Student: What surface does this minibinder cover? The target is a GGDEF domain-containing protein from a Planctomycetaceae bacterium.

Target sequence: MTTNLSGHSGVTDYVTGLRIRNELEACLRLQLDENGNALSSLVALGIDVIGLKQINDTRGFLAGDKYLAAAAAKLVDATAQSQLQSRLGGDELTAIFLGPHALEHATAAKEKLLACPEQPKVRCGIVTAVANDTTDLLIERLYIAIRKA

Starting binder: EPKLTPEQRQRRYRYRKKALPELSLETRLALYVAAVEEGSTSDSSLFLMEVIQSDEELMAAYAAYRAQ

Modelled complex:
Amino acid sequence: MTTNLSGHSGVTDYVTGLRIRNELEACLRLQLDENGNALSSLVALGIDVIGLKQINDTRGFLAGDKYLAAAAAKLVDATAQSQLQSRLGGDELTAIFLGPHALEHATAAKEKLLACPEQPKVRCGIVTAVANDTTDLLIERLYIAIRKA
Amino acid sequence: EPKLTPEQRQRRYRYRKKALPELSLETRLALYVAAVEEGSTSDSSLFLMEVIQSDEELMAAYAAYRAQ
Repeated sequence: MTTNLSGHSGVTDYVTGLRIRNELEACLRLQLDENGNALSSLVALGIDVIGLKQINDTRGFLAGDKYLAAAAAKLVDATAQSQLQSRLGGDELTAIFLGPHALEHATAAKEKLLACPEQPKVRCGIVTAVANDTTDLLIERLYIAIRKA
Repeated sequence: EPKLTPEQRQRRYRYRKKALPELSLETRLALYVAAVEEGSTSDSSLFLMEVIQSDEELMAAYAAYRAQ
């Protein structure tokens, strides 16, 4: 059984259905590393699933994958105004907002994610790109922002 | 359309060779729509639009987006 889905509107992560890290990095490098201030603002929102490690340890990785997929569905629902939604890491998901309303849209998305009563619950961090930012520096700050939430 | 400097042309070549193959059509469209709606005339905005605008598949998708 062939499972080559890479040609269907791009490469997606099987667990979450989101774009993969390579596409996230390509987007950020285009916007930040070589393009300077192409748009007035770039804001990254990131989430992880609260308790995912415990779910994996007690119920196995398939259960953890279902929780992560559910978190991805919440992310998609909350981030309709974003330009890219992507898996960031093993436990982390992200959405990228561009333009003069990027922070406003990311902030509204965070509020929606945190207010959602359904499992799984998520932590949510937001970072805004700064002058002379790079893809690697922004991603590092995003991981920190998620962990501190 | 603005004429690119030699440095800008080399950056365009690097981005097209390295970044665009990793970007899905949906992402390229979202980036292009965001750039057009901002309307900036900075060198960076014009460079971004030049990199994306030469993509024939994207321009067809953009035309369909506009008709919606």

Tutor: It covers the target helix bearing Glu23, Ala26, Cys27 and Leu30, with neighboring loops and a strand carrying Gln83. All the structures and outcomes here are computed predictions, with no laboratory measurement behind them.

Student: What happens with tyrosine in place of the binder's Leu23?

Tutor: Computed binding goes down sharply. Leu23 sits in a loop against target Ala26 and Cys27, and with tyrosine the model cannot place the binder reliably. The ring may be too bulky to fit against that helix.

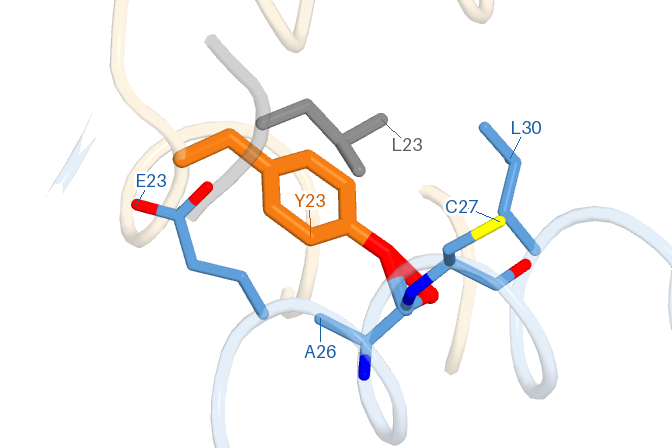
Tyrosine (orange) replaces binder Leu23 (gray) beside target Glu23, Ala26, Cys27 and Leu30 (blue). Only one of the repeated predictions is pictured each time, with dashes for its possible hydrogen bonds; the text follows the consensus of the predictions, so the two can differ.

Student: And valine in place of Ser44?

Tutor: Computed binding goes down. This third-helix serine only grazes target Ala38, and the mutant's position is uncertain. Valine's branching tends to suit helices poorly, but the contacts offer no explanation.

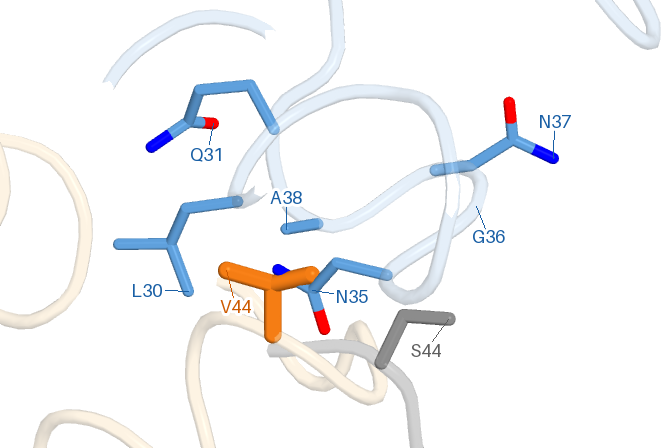
Valine replaces Ser44, overlaid on the earlier pose near target Asn35 and Ala38.

Student: What about glutamate in place of both Gln8 and Arg14, with phenylalanine in place of Ile52?

Tutor: The design is much more likely to bind, by the model, and all three mutations carry forward. Positions 8 and 14 make no lasting contact before or after. Phe52, on the third helix, reaches target Leu30, which isoleucine does not. That hydrophobic contact plausibly helps, though its share cannot be separated.

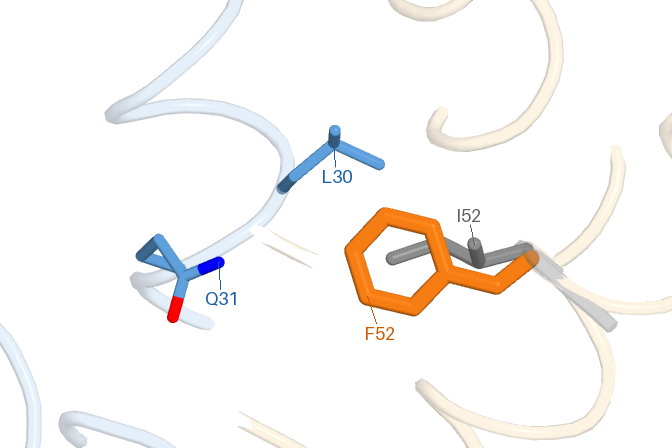
Phenylalanine replaces Ile52 near target Leu30 and Gln31.

Student: How about methionine in place of Leu23, alanine in place of Leu31 and leucine in place of Ala34?

Tutor: Computed binding falls steeply. Beforehand, Leu23 lies along the target helix, while on the binder's second helix Leu31 meets target Cys27 and Gln83, and Ala34 meets Gln83 and Leu98. Afterward no dependable arrangement emerges. All three remain hydrophobic, so shape probably matters somewhere in this patch.

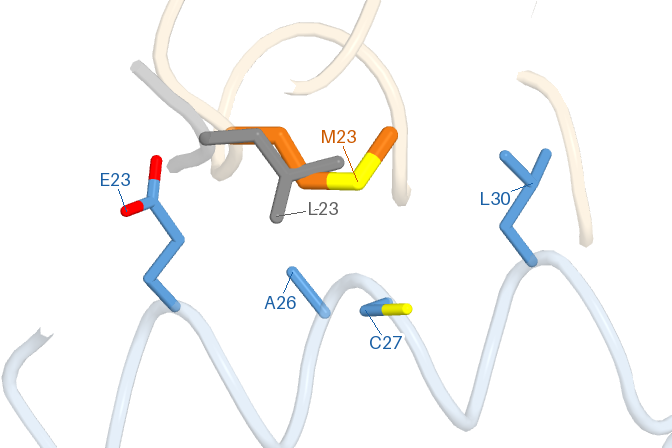
Methionine replaces Leu23 near target Ala26 and Cys27.

Student: Suppose we have lysine in place of Arg16, arginine in place of Ser24 and methionine in place of Ser44?

Tutor: By the model, that is far less likely to bind. Arg16 normally hydrogen-bonds to the backbone of target Leu30, and Ser24 to target Glu23, while Ser44 has no regular partner. Disturbing those bonds could be costly, but the new complex is too uncertain to tell.

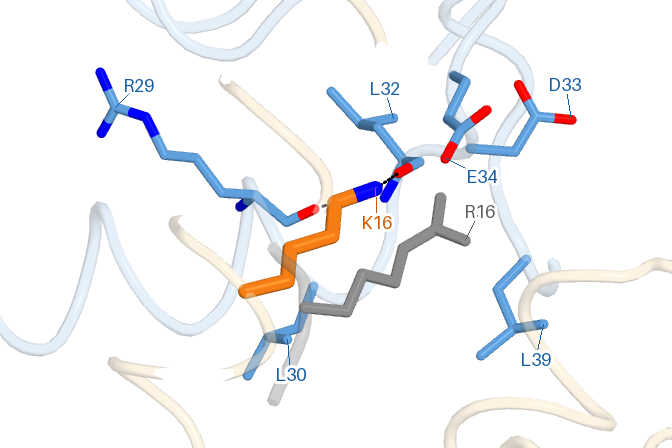
Lysine replaces Arg16 near target Arg29, Leu30 and Leu32.

Student: What does arginine in place of Val51 do?

Tutor: It sends computed binding down a long way. Valine, on the third helix, brushes target Leu30, whereas arginine finds no stable partner. Elsewhere, binder Tyr15 and Arg16 gain contacts and Glu38 leaves target Pro100. A charge may be unwelcome beside this hydrophobic patch, though the contacts hardly explain so large a drop.

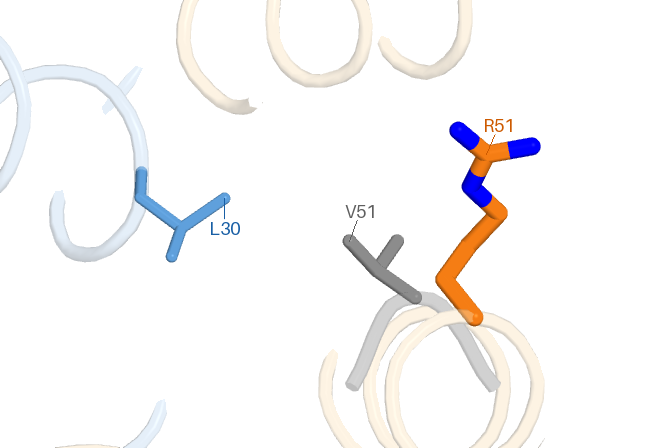
Arginine replaces Val51 near target Leu30.

Student: And arginine in place of Tyr15, with tyrosine in place of Ser45?

Tutor: Computed binding goes up, making this the best design so far. Arg15, on the first helix, touches target Arg29 more lightly than tyrosine does. Tyr45, on the third, rests against target Leu39, which serine only skims. Binder Ser44 also gains a hydrogen bond to target Asp33, and Leu48 meets target Ala38. Better coverage of that loop may be the benefit, but neither mutation appears alone.

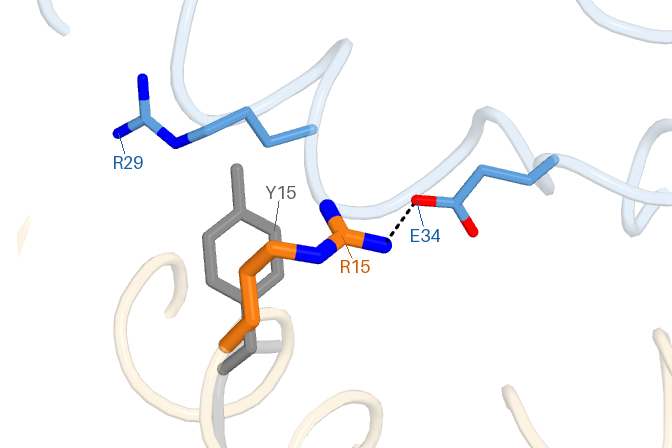
Arginine replaces Tyr15 near target Arg29 and Glu34.

Student: From there, what about glutamate in place of Arg15 and tyrosine in place of both Thr27 and Leu31?

Tutor: Computed binding drops heavily, and the binder has no clear placement. The mutations remove Arg15's light touch on target Arg29, the threonine that hydrogen-bonds to target Glu23, and the leucine against Cys27 and Gln83. Two large rings may crowd the second helix's contact face.

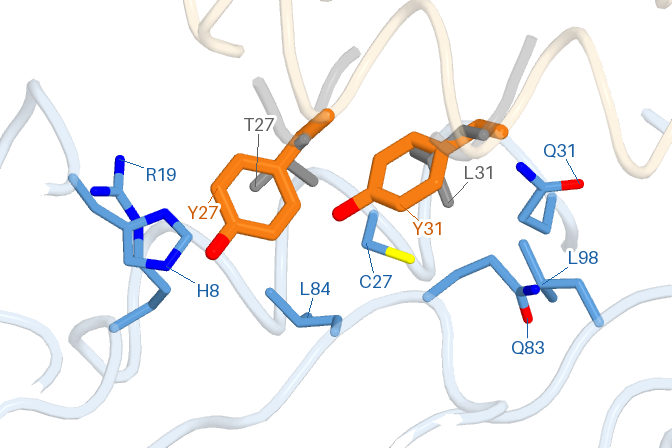
Tyrosines replace Thr27 and Leu31 near target Cys27, Gln83 and Leu84.

Student: Then phenylalanine in place of Leu23, glutamate in place of Tyr45 and methionine in place of Phe52?

Tutor: The model rates this much less likely to bind. Contacts with target Ala26 and Cys27, with Leu39 and with Leu30 are all at stake together. Without a trustworthy structure, the loss cannot be assigned to one mutation.

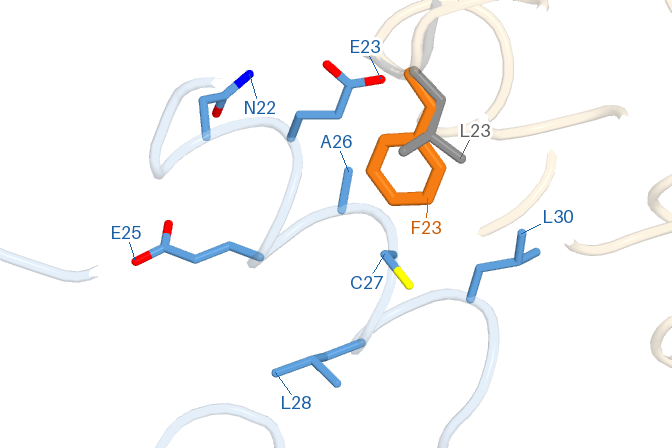
Phenylalanine replaces Leu23, overlaid on the earlier pose near target Glu23, Ala26 and Cys27.

Student: What comes of tryptophan in place of Ala35 and lysine in place of Ser44?

Tutor: A large fall in computed binding. Tryptophan lies against target Leu39 and Ser40, where alanine scarcely reaches Leu39. Lysine also meets Leu39, giving up serine's bond to target Asp33. Meanwhile binder Tyr45 loses Leu39 and Leu48 loses target Ala38, so the newcomers may displace better contacts.

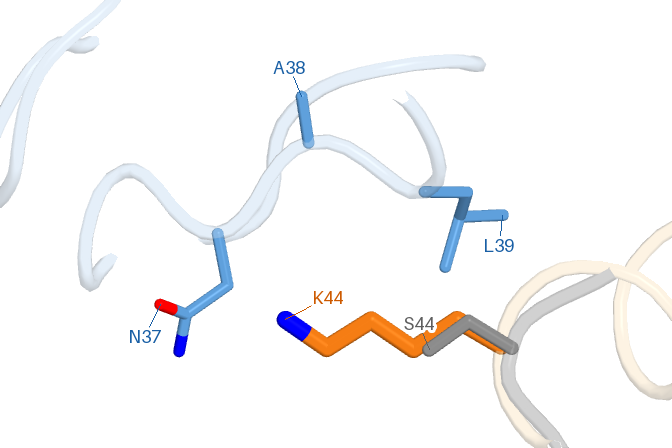
Lysine replaces Ser44 near target Ala38 and Leu39, with the old binder overlaid on the new pose.

Student: And glutamine in place of Glu1, with leucine in place of Glu38?

Tutor: Computed binding goes far down. Glu38, on the second helix, hydrogen-bonds to the side chain and backbone of target Ser40. Leucine touches target Leu39 and Pro100 but cannot make those bonds. Gln1 adds only a faint contact with target Asn35, so position 38 seems the likelier cause.

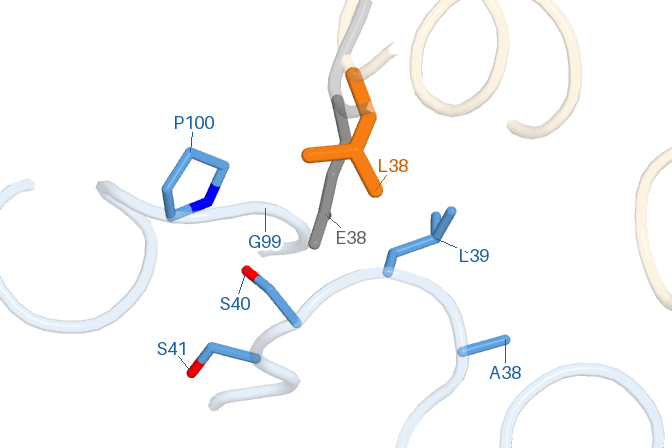
Leucine replaces Glu38 near target Leu39, Ser40 and Pro100.

Student: What about serine in place of Glu38 alone?

Tutor: That is less likely to bind, by the model. Serine just grazes target Pro100, the bonds to Ser40 disappear, and binder Ser44 loses its bond to target Asp33. Though polar, serine is probably too short.

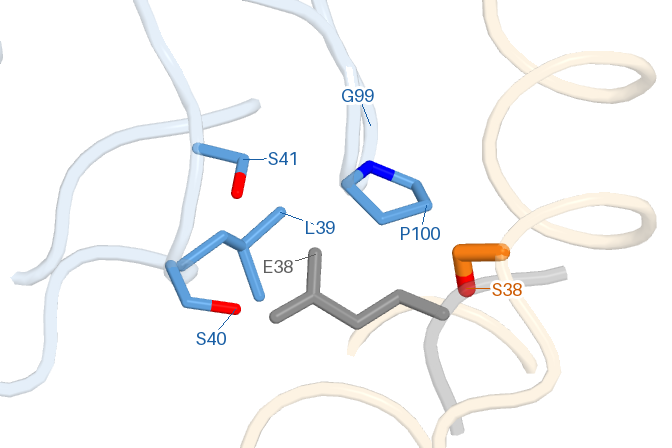
Serine replaces Glu38 near target Ser40 and Pro100.

Student: How do methionine in place of Arg15 and valine in place of Leu23 fare?

Tutor: Computed binding is about unchanged, and neither is kept. Methionine loses the faint contact with target Arg29. Valine still meets target Ala26 and Cys27, though not Glu23, suggesting that a smaller branched side chain fits here.

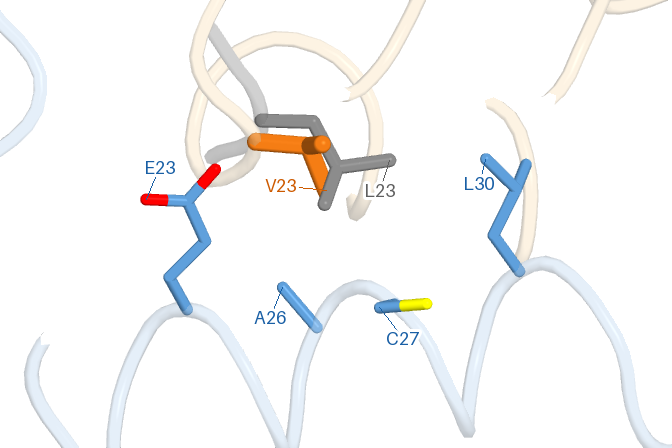
Valine replaces Leu23 near target Glu23, Ala26 and Cys27.

Student: And alanine in place of Pro21, glutamine in place of Glu38 and tyrosine in place of Phe52?

Tutor: Computed binding stays roughly level, so the best design so far stands. Position 21 has no lasting contact either way. Gln38 touches target Leu39 and Pro100 without bonding to Ser40, while Tyr52 keeps target Leu30 and adds a hydrogen bond to Gln31. Either gains offset losses, or a long polar residue at 38 suffices.

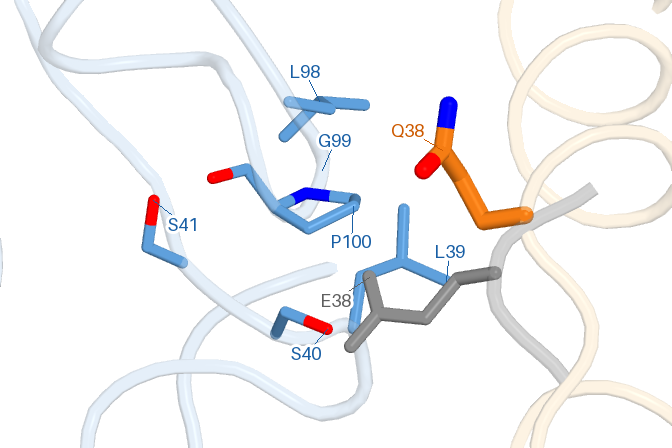
Glutamine replaces Glu38 near target Leu39, Ser40 and Pro100.

Student: What does phenylalanine in place of Leu23 do by itself?

Tutor: Computed binding goes down steeply. Leucine's fit against target Glu23, Ala26 and Cys27 gives way to an unresolved complex. Since tyrosine behaves similarly, the trouble is probably the ring and not the hydroxyl.

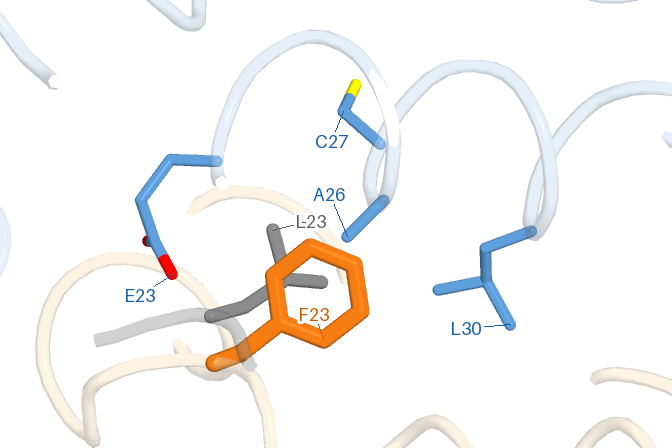
Phenylalanine replaces Leu23 near target Ala26, Cys27 and Leu30.

Student: And leucine in place of Arg12?

Tutor: Computed binding goes up greatly, and the mutation is kept. On the first helix, arginine skims target Glu34, and leucine only brushes Leu32, Asp33 and Glu34. However, binder Leu4 now meets Glu34, and Arg15 settles against target Arg29 and hydrogen-bonds to Leu32's backbone. The benefit may be indirect, with leucine letting this helix sit better against the target loop.

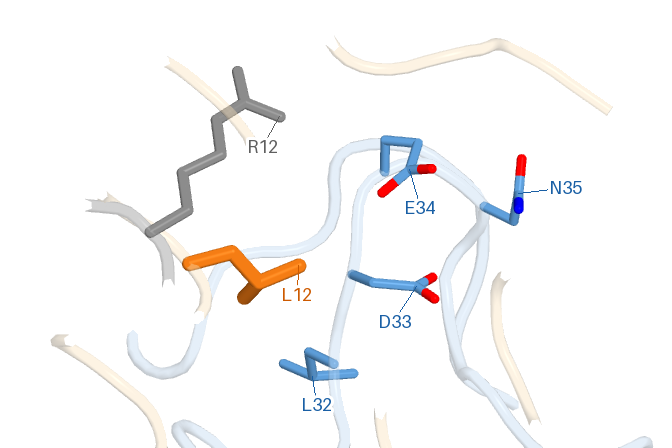
Leucine replaces Arg12 near target Leu32, Asp33 and Glu34.

Student: Which design is best overall?

Tutor: That one, carrying Glu8, Leu12, Glu14, Arg15, Tyr45 and Phe52. The model is confident of its interface and finds it far more likely to bind than the starting design.

Final binder: EPKLTPEERQRLYERRKKALPELSLETRLALYVAAVEEGSTSDSYLFLMEVFQSDEELMAAYAAYRAQ

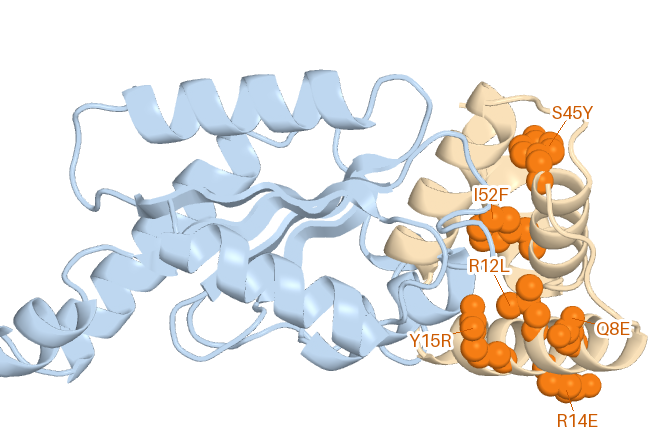
The final complex shows the target in pale blue and the binder in pale orange, with mutated side chains as orange spheres.

Student: So what does this target want from a binder?

Tutor: Against the target helix, the predictions favor a compact aliphatic residue at binder position 23, leucine or perhaps valine. They retain Ser24 and Thr27 bonding to target Glu23, Arg16 bonding to Leu30's backbone, and Leu31 and Ala34 against Gln83, although those positions change only in groups.

Around that center, they favor leucine at 12, serine at 44 and a long polar side chain at 38 near target Ser40. Aromatics at 45 and 52, covering target Leu39 and Leu30, and arginine at 15 belong to favored combinations.

They disfavor rings at 23, valine at 44, arginine at 51 and serine at 38. Less certainly, they also count against leucine at 38 and extra bulk along the second helix's contact face.